Designing an antibody Fv against a Chlorobiales monooxygenase

The surface this antibody covers on the antibiotic biosynthesis monooxygenase from Chlorobiales runs along a helix, through a loop and into a strand, with a second helix alongside. It offers both nonpolar side chains to lean against and exposed backbone for hydrogen bonds.

Target sequence: MIIRLVKMSFQPQESTRFLSLYKQVHPKILSFPGCVSVELLHEVHDEHAYTTYSLWQNNDALEAYRQSDFFKATWTEVRKMLRSKTLAISYRKVEI

Starting design: VH: EVQLVESGAEVKKPGASVKVSCKASGYASDVNFMHWVRQAPGQRLEWMGWIVLKSGNIKYSQKFQDRVTITRDTSASTAYMELSSLRSEDTAIYYCARQDYDITFSSGSVTYKISFYWGQGTLVTVSS VL: QSALTQPASVSGSPGQSITISCTGTSSDVGRMDSISWFQQHPGKAPKLMLYDVSKRASGVSSRFSGSKSGNTASLTISGLQAEDEADYYCSSTLRQARLVFGGGTKLTVL

Modelled complex:
């Protein structure tokens, strides 16, 4: 199980547009092979910062999604809305 | 248009299992969720879970997750729902329902259309 | 998973307009943007009438319209006809594409 976090900081005028885009593309992300879940998190102290929180069966599934034409097209639009560079990190859960 | 044909009605005893099939045919979108929804006599519609036929991705309702198993046969375009440890309150019509998303990218925007197709329903009767 | 509340029944006369409400909790406000409406005649499978609050499904008469205010979505049927007599369910598409259904509303045409 791979946990993927992508933190995005949006220009103030663009965050509503991003929320609309996310709602519309979410079903396609969720349907990708090996996608377990996809959620959107709103940063408590930054009105225009959002993080996608997704779970993937393995890294190969996540990488296949990231290399897809669908991902590339979506990211081209999201990149235009950002205020700063994104932070994207993948994790494995520590079982303690 | 998508057409969904379910397997025939079933009569079961308490403690048994039932497996309902749903065969999909016709033209469909790339993004779709095959839902299972039941309706007891005179009661509301109740969501049980979904499967994506192509990828095999699955989600279960919390209420049913311990007793329901959803599977598919991609080559037959068929989904299956199996409900175990049947009780009299499981007497209901079991529907498959396909939710399709047609998603289109165009200059700086995304538009989409939702379609919803239902099987004819499968009556499952649980009696002593 | 019954977060959507509908009146048990509504009635109207032929030619009138009627409205069926569907109310979520305060935590459901964003989810009310994904409200769908299904029509179900006795012994039949449901049929999608509206999705995303106000968008009509293919082949659905313009007599059927939808709106939302706060946590309440509404289905309005204008020019009421005898064949509109059916059960009507609202539904929301939740996170992870889960579905929730309202309790249903029986529409009687008098």
């Amino acid at each position: 199980m791979i946990i993927r976090l992508v933190k995005m900081s949006f220009q103030p005028q663009e965050s509503t547009r991003f929320l609309s885009l996310y709602k519309q593309v979410h079903p396609k992300i969720l349907s990708f092979p090996g996608c377990v879940s996809v959620e959107l998190l709103h940063e408590v102290h930054d009105e225009h910062a959002y993080t996608t929180y997704s779970l993937w069966q393995n890294n190969d599934a996540l990488e296949a999604y990231r290399q897809s034409d669908f991902f590339k097209a979506t990211w081209t639009e999201v990149r235009k809305m950002l205020r700063s560079k994104t932070l994207a990190i993948s994790y494995r859960k520590v079982e303690i | 248009e998508v057409q969904l044909v379910e397997s025939g009605a079933e009569v079961k005893k308490p403690g048994a299992s039932v497996k309902v099939s749903c065969k999909a045919s016709g033209y469909a979108s790339d993004v779709n969720f095959m839902h299972w929804v039941r309706q007891a006599p005179g009661q509301r519609l109740e969501w049980m879970g979904w499967i994506v036929l192509k990828s095999g991705n699955i989600k279960y309702s919390q209420k049913f997750q311990d007793r329901v198993t959803i599977t598919r046969d991609t080559s037959a375009s068929t989904a299956y729902m199996e409900l175990s440890s049947l009780r009299s309150e499981d007497t209901a019509i079991y529907y498959c329902a396909r939710q399709d998303y047609d998603i289109t990218f165009s200059s700086g925007s995304v538009t989409y259309k939702i379609s919803f197709y239902w099987g004819q329903g499968t009556l499952v009767t649980v009696s002593s | 998973q019954s977060a959507l509340t509908q009146p048990a029944s509504v009635s109207g006369s032929p030619g009138q307009s009627i409205t069926i409400s569907c109310t979520g909790t305060s935590s459901d406000v964003g989810r009310m943007d994904s409200i769908s409406w299904f029509q179900q005649h006795p012994g039949k499978a449901p049929k999608l009438m509206l999705y995303d609050v106000s968008k009509r499904a293919s082949g659905v008469s313009s007599r059927f319209s939808g709106s939302k205010s706060g946590n309440t979505a509404s289905l309005t049927i204008s020019g009421l006809q005898a064949e509109d007599e059916a059960d009507y369910y609202c539904s929301s598409t939740l996170r992870q594409a889960r579905l929730v259904f309202g309790g249903g509303t029986k529409l009687t045409v008098l």

All structures here, and all verdicts on binding, are computed rather than measured. Numbering is sequential along each chain, not by an antibody scheme.

At the start, heavy-chain V31, F33, W50 and Y101 gather around target P27, K28 and L30. CDR-H2 hydrogen-bonds to the target loop, CDR-H3 reaches across the helices, and CDR-L3 meets the strand. Each variant is compared with the parent, the best design so far, and replaces it only by coming out ahead.

What happens with heavy-chain F33S/Y101F/G108P?

Prediction: Affinity falls sharply in the computation. In the parent, heavy-chain F33 in CDR-H1 rests on target P27 and L30, while in CDR-H3 Y101 meets target P27 and G108 grazes target R17 and E77. Serine may leave a nonpolar patch uncovered, but the variant cannot be placed reliably, and no swap is isolated.

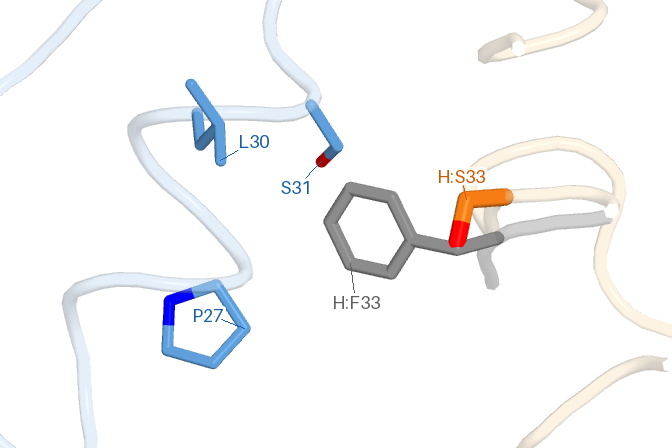
Heavy-chain F33S on the parent's pose near target P27, L30 and S31, with the old side chain gray, the new one orange and target residues blue. Dashes in these pictures mark polar contacts in a single prediction; some don't hold up in repeat predictions, and the text doesn't count them.

How about heavy-chain F33L/S55G/G108M?

Prediction: This variant is predicted to bind far worse. Leucine keeps heavy-chain position 33 nonpolar but lacks the broad ring. Glycine removes the side chain of S55 in CDR-H2, a residue that bonds to the target S31 backbone and touches target P33. Without a trustworthy pose, either loss, or the added methionine, could be responsible.

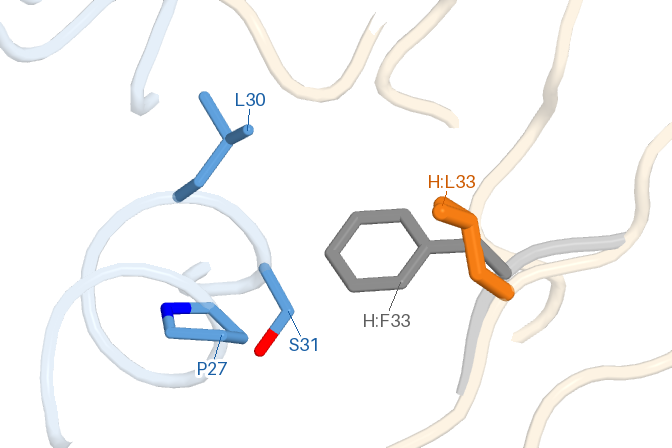
Heavy-chain F33L on the parent's pose, with target P27, L30 and S31.

And heavy-chain F33I/S55N/Y112A?

Prediction: It comes out far behind. Besides altering the same ring and serine, it trims heavy-chain Y112, which lies against target Q24. The new contacts are uncertain. Every variant so far removes heavy-chain F33, which suggests, without proving, that the ring matters.

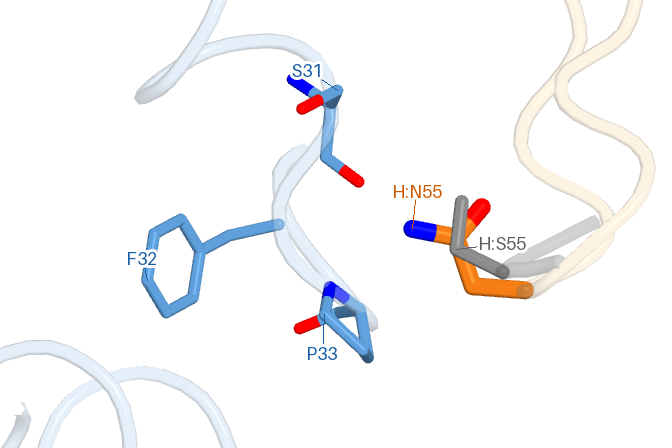
Heavy-chain S55N on the parent's pose, with target S31, F32 and P33.

What does light-chain A97L do in CDR-L3?

Prediction: The swap is predicted to be helpful, and this becomes the parent. Alanine hardly reaches target H26 and L30, whereas leucine settles against both and against P27. The longer nonpolar side chain probably fills spare room beside the helix. Heavy-chain F33 and N57 also gain contact with target S31.

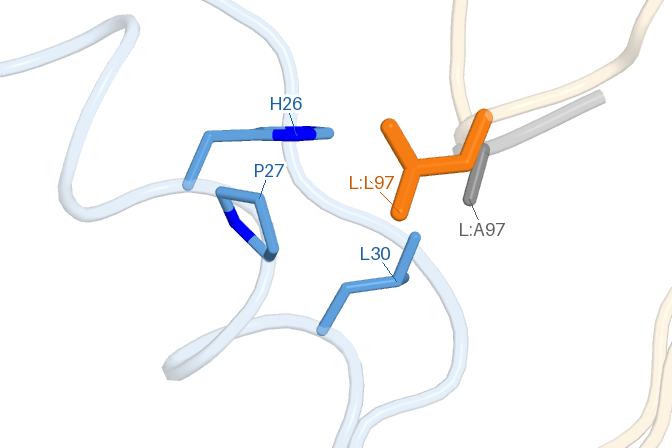
Light-chain A97L with target H26, P27 and L30.

What would you expect from heavy-chain V31R/Y101R with light-chain S34G?

Prediction: Computed affinity falls steeply. Heavy-chain V31 sits against target P27 and K28, heavy-chain Y101 shares that proline, and light-chain S34 skims target K23. Arginines plausibly suit a nonpolar ring beside a lysine poorly, though no dependable pose shows this.

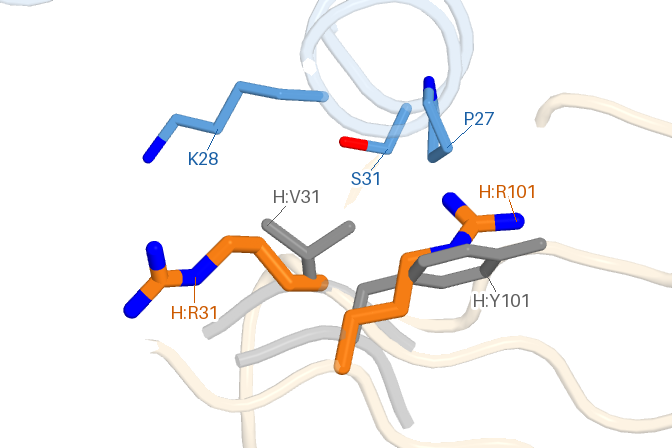
Heavy-chain V31R/Y101R on the parent's pose, with target P27, K28 and S31.

How does heavy-chain N57V/Y112E fare?

Prediction: The pair is expected to be very harmful. Heavy-chain N57 in CDR-H2 hydrogen-bonds to the backbone of target L30, S31, F32 and C35. Valine's side chain cannot do that, and simply leans on target L30 and V36. Glutamate keeps little of the tyrosine's contact with target Q24, and heavy-chain W50 loses target L30. Both swaps may contribute.

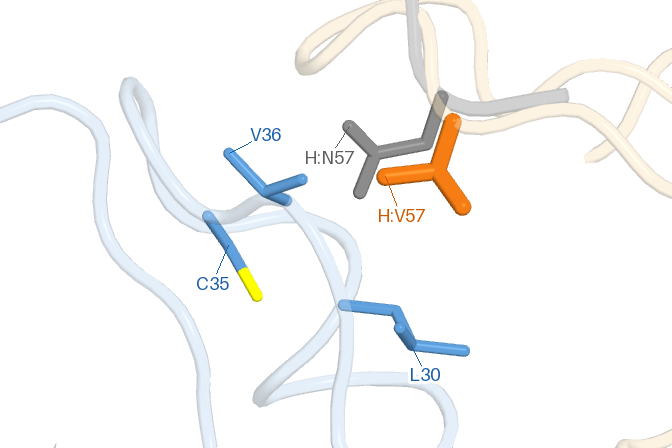
Heavy-chain N57V, the parent laid onto the variant's pose, with target L30, C35 and V36.

What about heavy-chain N57H alone?

Prediction: It too is predicted to bind much worse. Histidine can form hydrogen bonds, yet no convincing placement emerges. The likely lesson is that the target loop's backbone needs the size and geometry of asparagine's amide, beyond mere polarity.

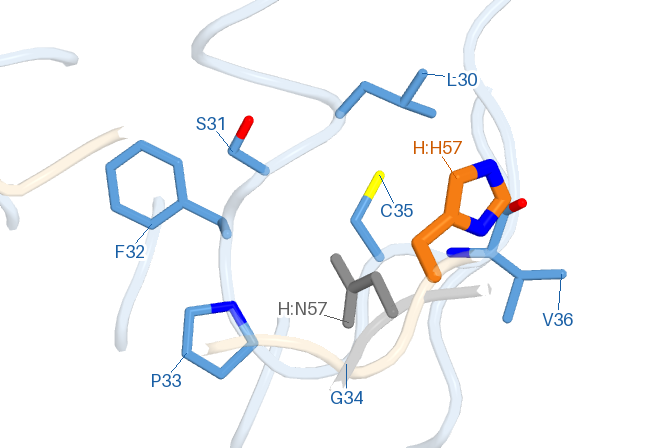
Heavy-chain N57H with the target stretch from L30 to V36.

Where does light-chain Q96K land?

Prediction: It lands far behind the parent. The glutamine touches target S37 and bonds to the backbone of target V38. Lysine's contacts are unresolved, but a charged tip that only donates hydrogen bonds may fit this strand less well than a neutral amide.

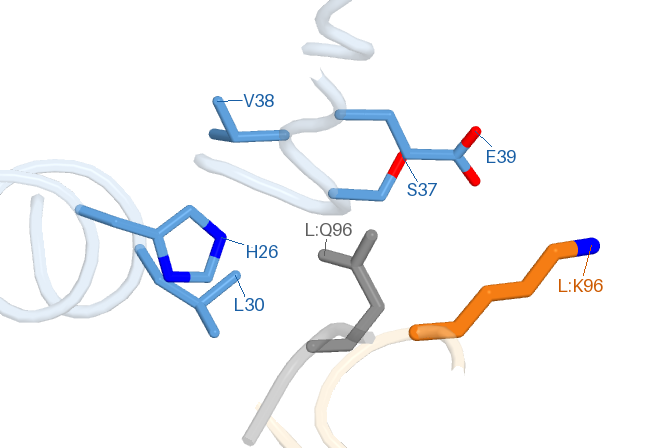
Light-chain Q96K on the parent's pose, with target H26, S37, V38 and E39.

What follows from light-chain D33N/R95Q?

Prediction: Modelled affinity rises, and both swaps carry forward. In CDR-L3, arginine lies against target E39, while glutamine keeps that contact, adds target L40 and bonds to its backbone. Neighboring light-chain Q96 trades its bond to target V38 for one from its own backbone to target H26. In CDR-L1, the backbone bond from position 33 to target K23 fades in this model. A closer fit along the strand is a plausible cause, though R95Q is never tested alone.

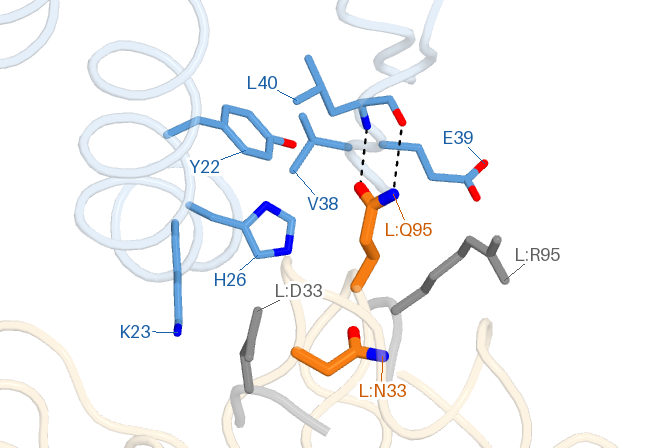
Light-chain D33N/R95Q with target K23, H26, E39 and L40.

Suppose heavy-chain Q99V/F105M is combined with light-chain Q96N?

Prediction: The variant is predicted to bind better and becomes the parent. At heavy-chain 105, flexible methionine extends the contact with target F70 to A73 and T74. Light-chain N96, a shorter amide, regains the bond to the target V38 backbone. Heavy-chain 99 has no lasting target contact before or after. The credit cannot be divided here.

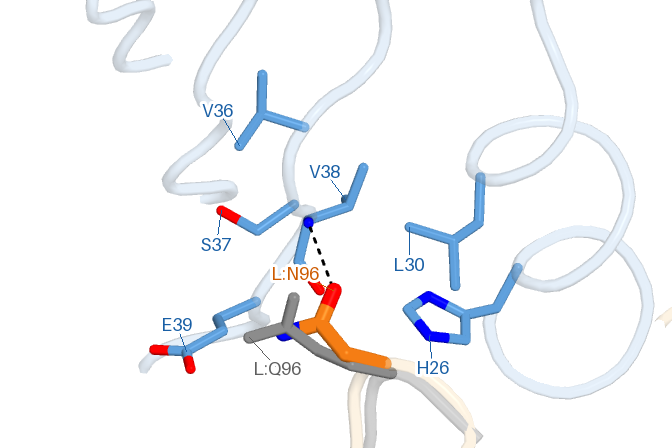
Light-chain Q96N with target H26, L30, S37 and V38.

What comes of heavy-chain G108N?

Prediction: It is expected to be harmless but no improvement, so the parent stays. Glycine only brushes target E77 and asparagine finds no steady partner, so this part of CDR-H3 seems peripheral.

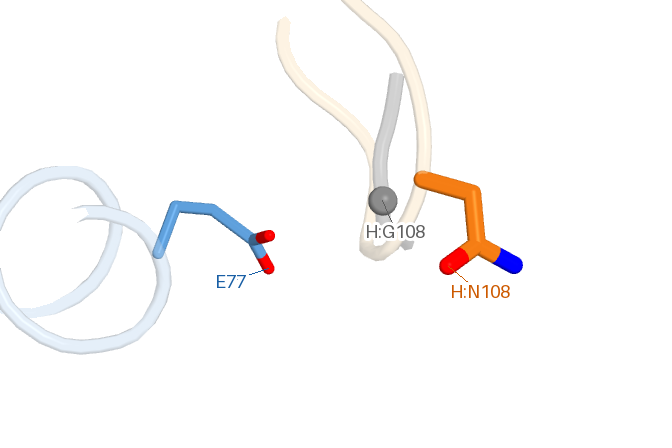
Heavy-chain G108N with target E77.

How does heavy-chain Y112R with light-chain N33D compare?

Prediction: Computed affinity is about unchanged. Arginine keeps the tyrosine's contact with target Q24 and adds a bond to the target K23 backbone. Light-chain N33 bonds to that lysine through its own backbone in the current parent, whereas aspartate scarcely reaches it. Gains and losses, here and elsewhere, may cancel.

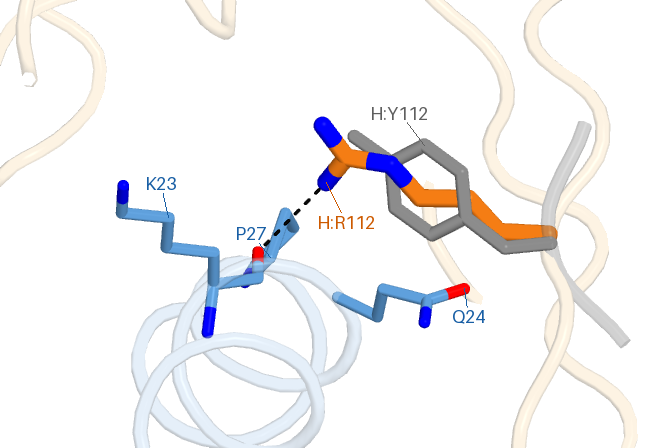
Heavy-chain Y112R with target K23, Q24 and P27.

What if heavy-chain M105F and light-chain N33D/L97A restore the starting residues?

Prediction: The combination is predicted to be harmful. Phenylalanine still finds target V25, F70 and T74, but aspartate loosens from target K23 and alanine largely gives up target H26, P27 and L30. Losing the leucine is the likeliest cause, given its earlier effect alone.

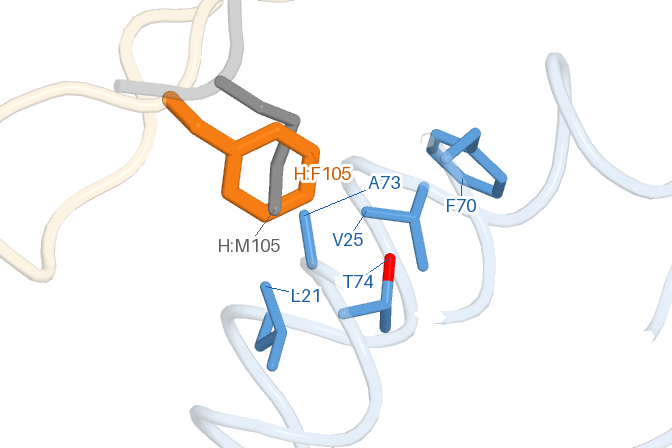
Heavy-chain M105F with target V25, F70, A73 and T74.

What does light-chain N96Q do by itself?

Prediction: It comes out about level with the parent. Glutamine keeps the backbone bond to target H26 and touches target V38 and E39, while the bond to V38 goes. Either amide seems to serve, so Q96N alone probably does not explain the earlier gain.

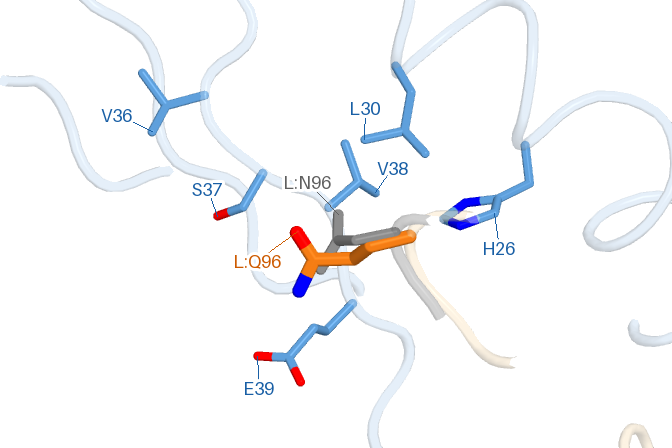
Light-chain N96Q with target H26, S37, V38 and E39.

And heavy-chain M105T?

Prediction: Modelled binding holds roughly steady. Threonine abandons target F70, A73 and T74 and only grazes target V25. The contacts do not explain this tolerance, which cautions against crediting methionine for the earlier gain.

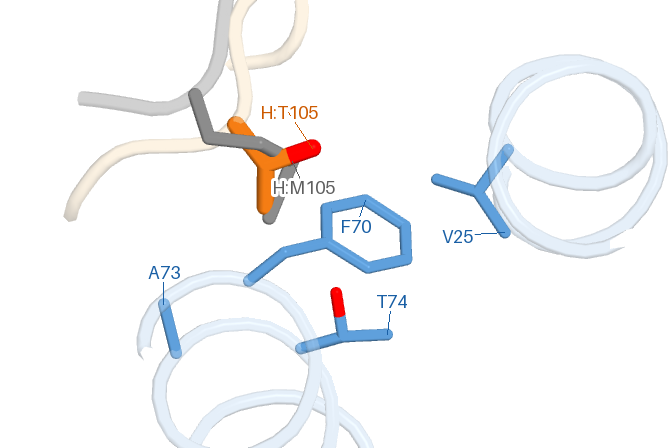
Heavy-chain M105T with target V25, F70, A73 and T74.

What is the effect of light-chain Q95P?

Prediction: The swap is predicted to be harmless, with no gain. Proline gives up target E39 and L40, including the backbone bond, and just skims target H26. Light-chain M32 picks up target L19, which may compensate, or the bond may simply matter little.

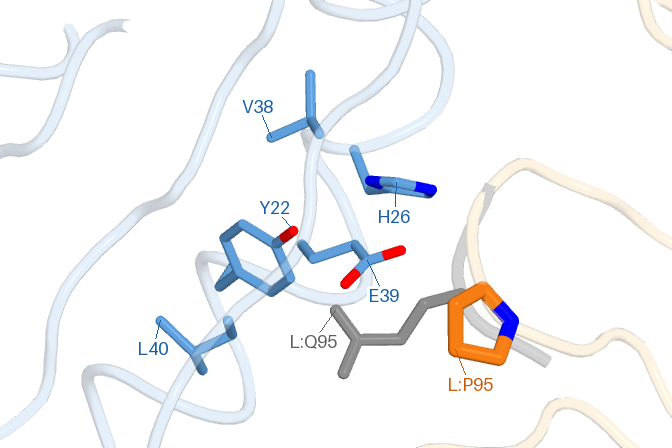
Light-chain Q95P with target H26, E39 and L40.

How does heavy-chain N57F/I103T turn out?

Prediction: It is expected to bind far worse. Phenylalanine touches target G34 and Q57 but forfeits asparagine's hydrogen bonds along the loop. In CDR-H3, threonine bonds to the target Q24 backbone, where isoleucine made only glancing contact. The lost asparagine probably dominates, in keeping with its other replacements.

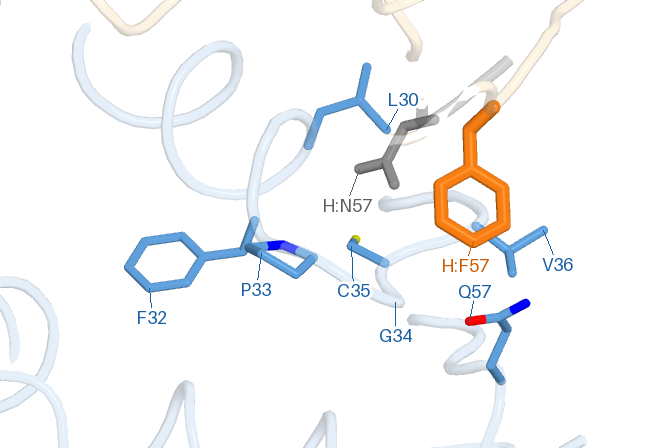
Heavy-chain N57F with target L30, F32, G34, C35 and Q57.

The best design therefore carries heavy-chain Q99V/F105M and light-chain D33N/R95Q/Q96N/A97L. It is predicted to bind far better than the start, with a confidently modelled interface.

Final design: VH: EVQLVESGAEVKKPGASVKVSCKASGYASDVNFMHWVRQAPGQRLEWMGWIVLKSGNIKYSQKFQDRVTITRDTSASTAYMELSSLRSEDTAIYYCARVDYDITMSSGSVTYKISFYWGQGTLVTVSS VL: QSALTQPASVSGSPGQSITISCTGTSSDVGRMNSISWFQQHPGKAPKLMLYDVSKRASGVSSRFSGSKSGNTASLTISGLQAEDEADYYCSSTLQNLRLVFGGGTKLTVL

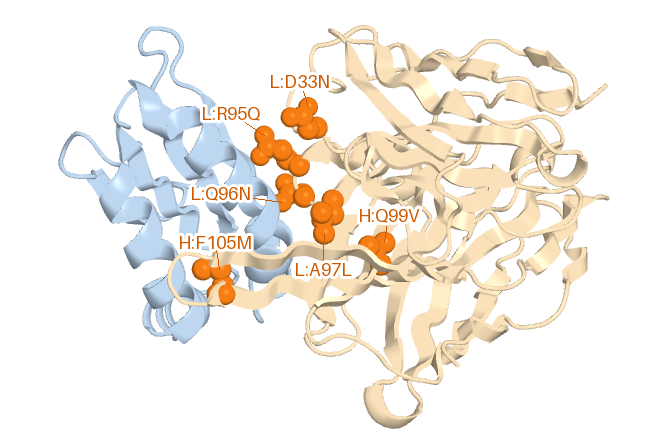
The whole final complex, target pale blue and binder pale orange, with side chains that differ from the start as orange spheres.

So what does this target want? The predictions favor asparagine at heavy-chain 57 to bond with the backbone of target L30 to C35, and nonpolar cover over target P27 and L30. That cover comes from leucine at light-chain 97 and, less certainly, phenylalanine at heavy-chain 33. Along the target strand they favor a neutral amide of either length at light-chain 96. Heavy-chain 105 and 108 and light-chain 95 each tolerate some change. The predictions argue against rings or nonpolar side chains at heavy-chain 57, lysine at light-chain 96 and, tentatively, arginines facing target P27 and K28.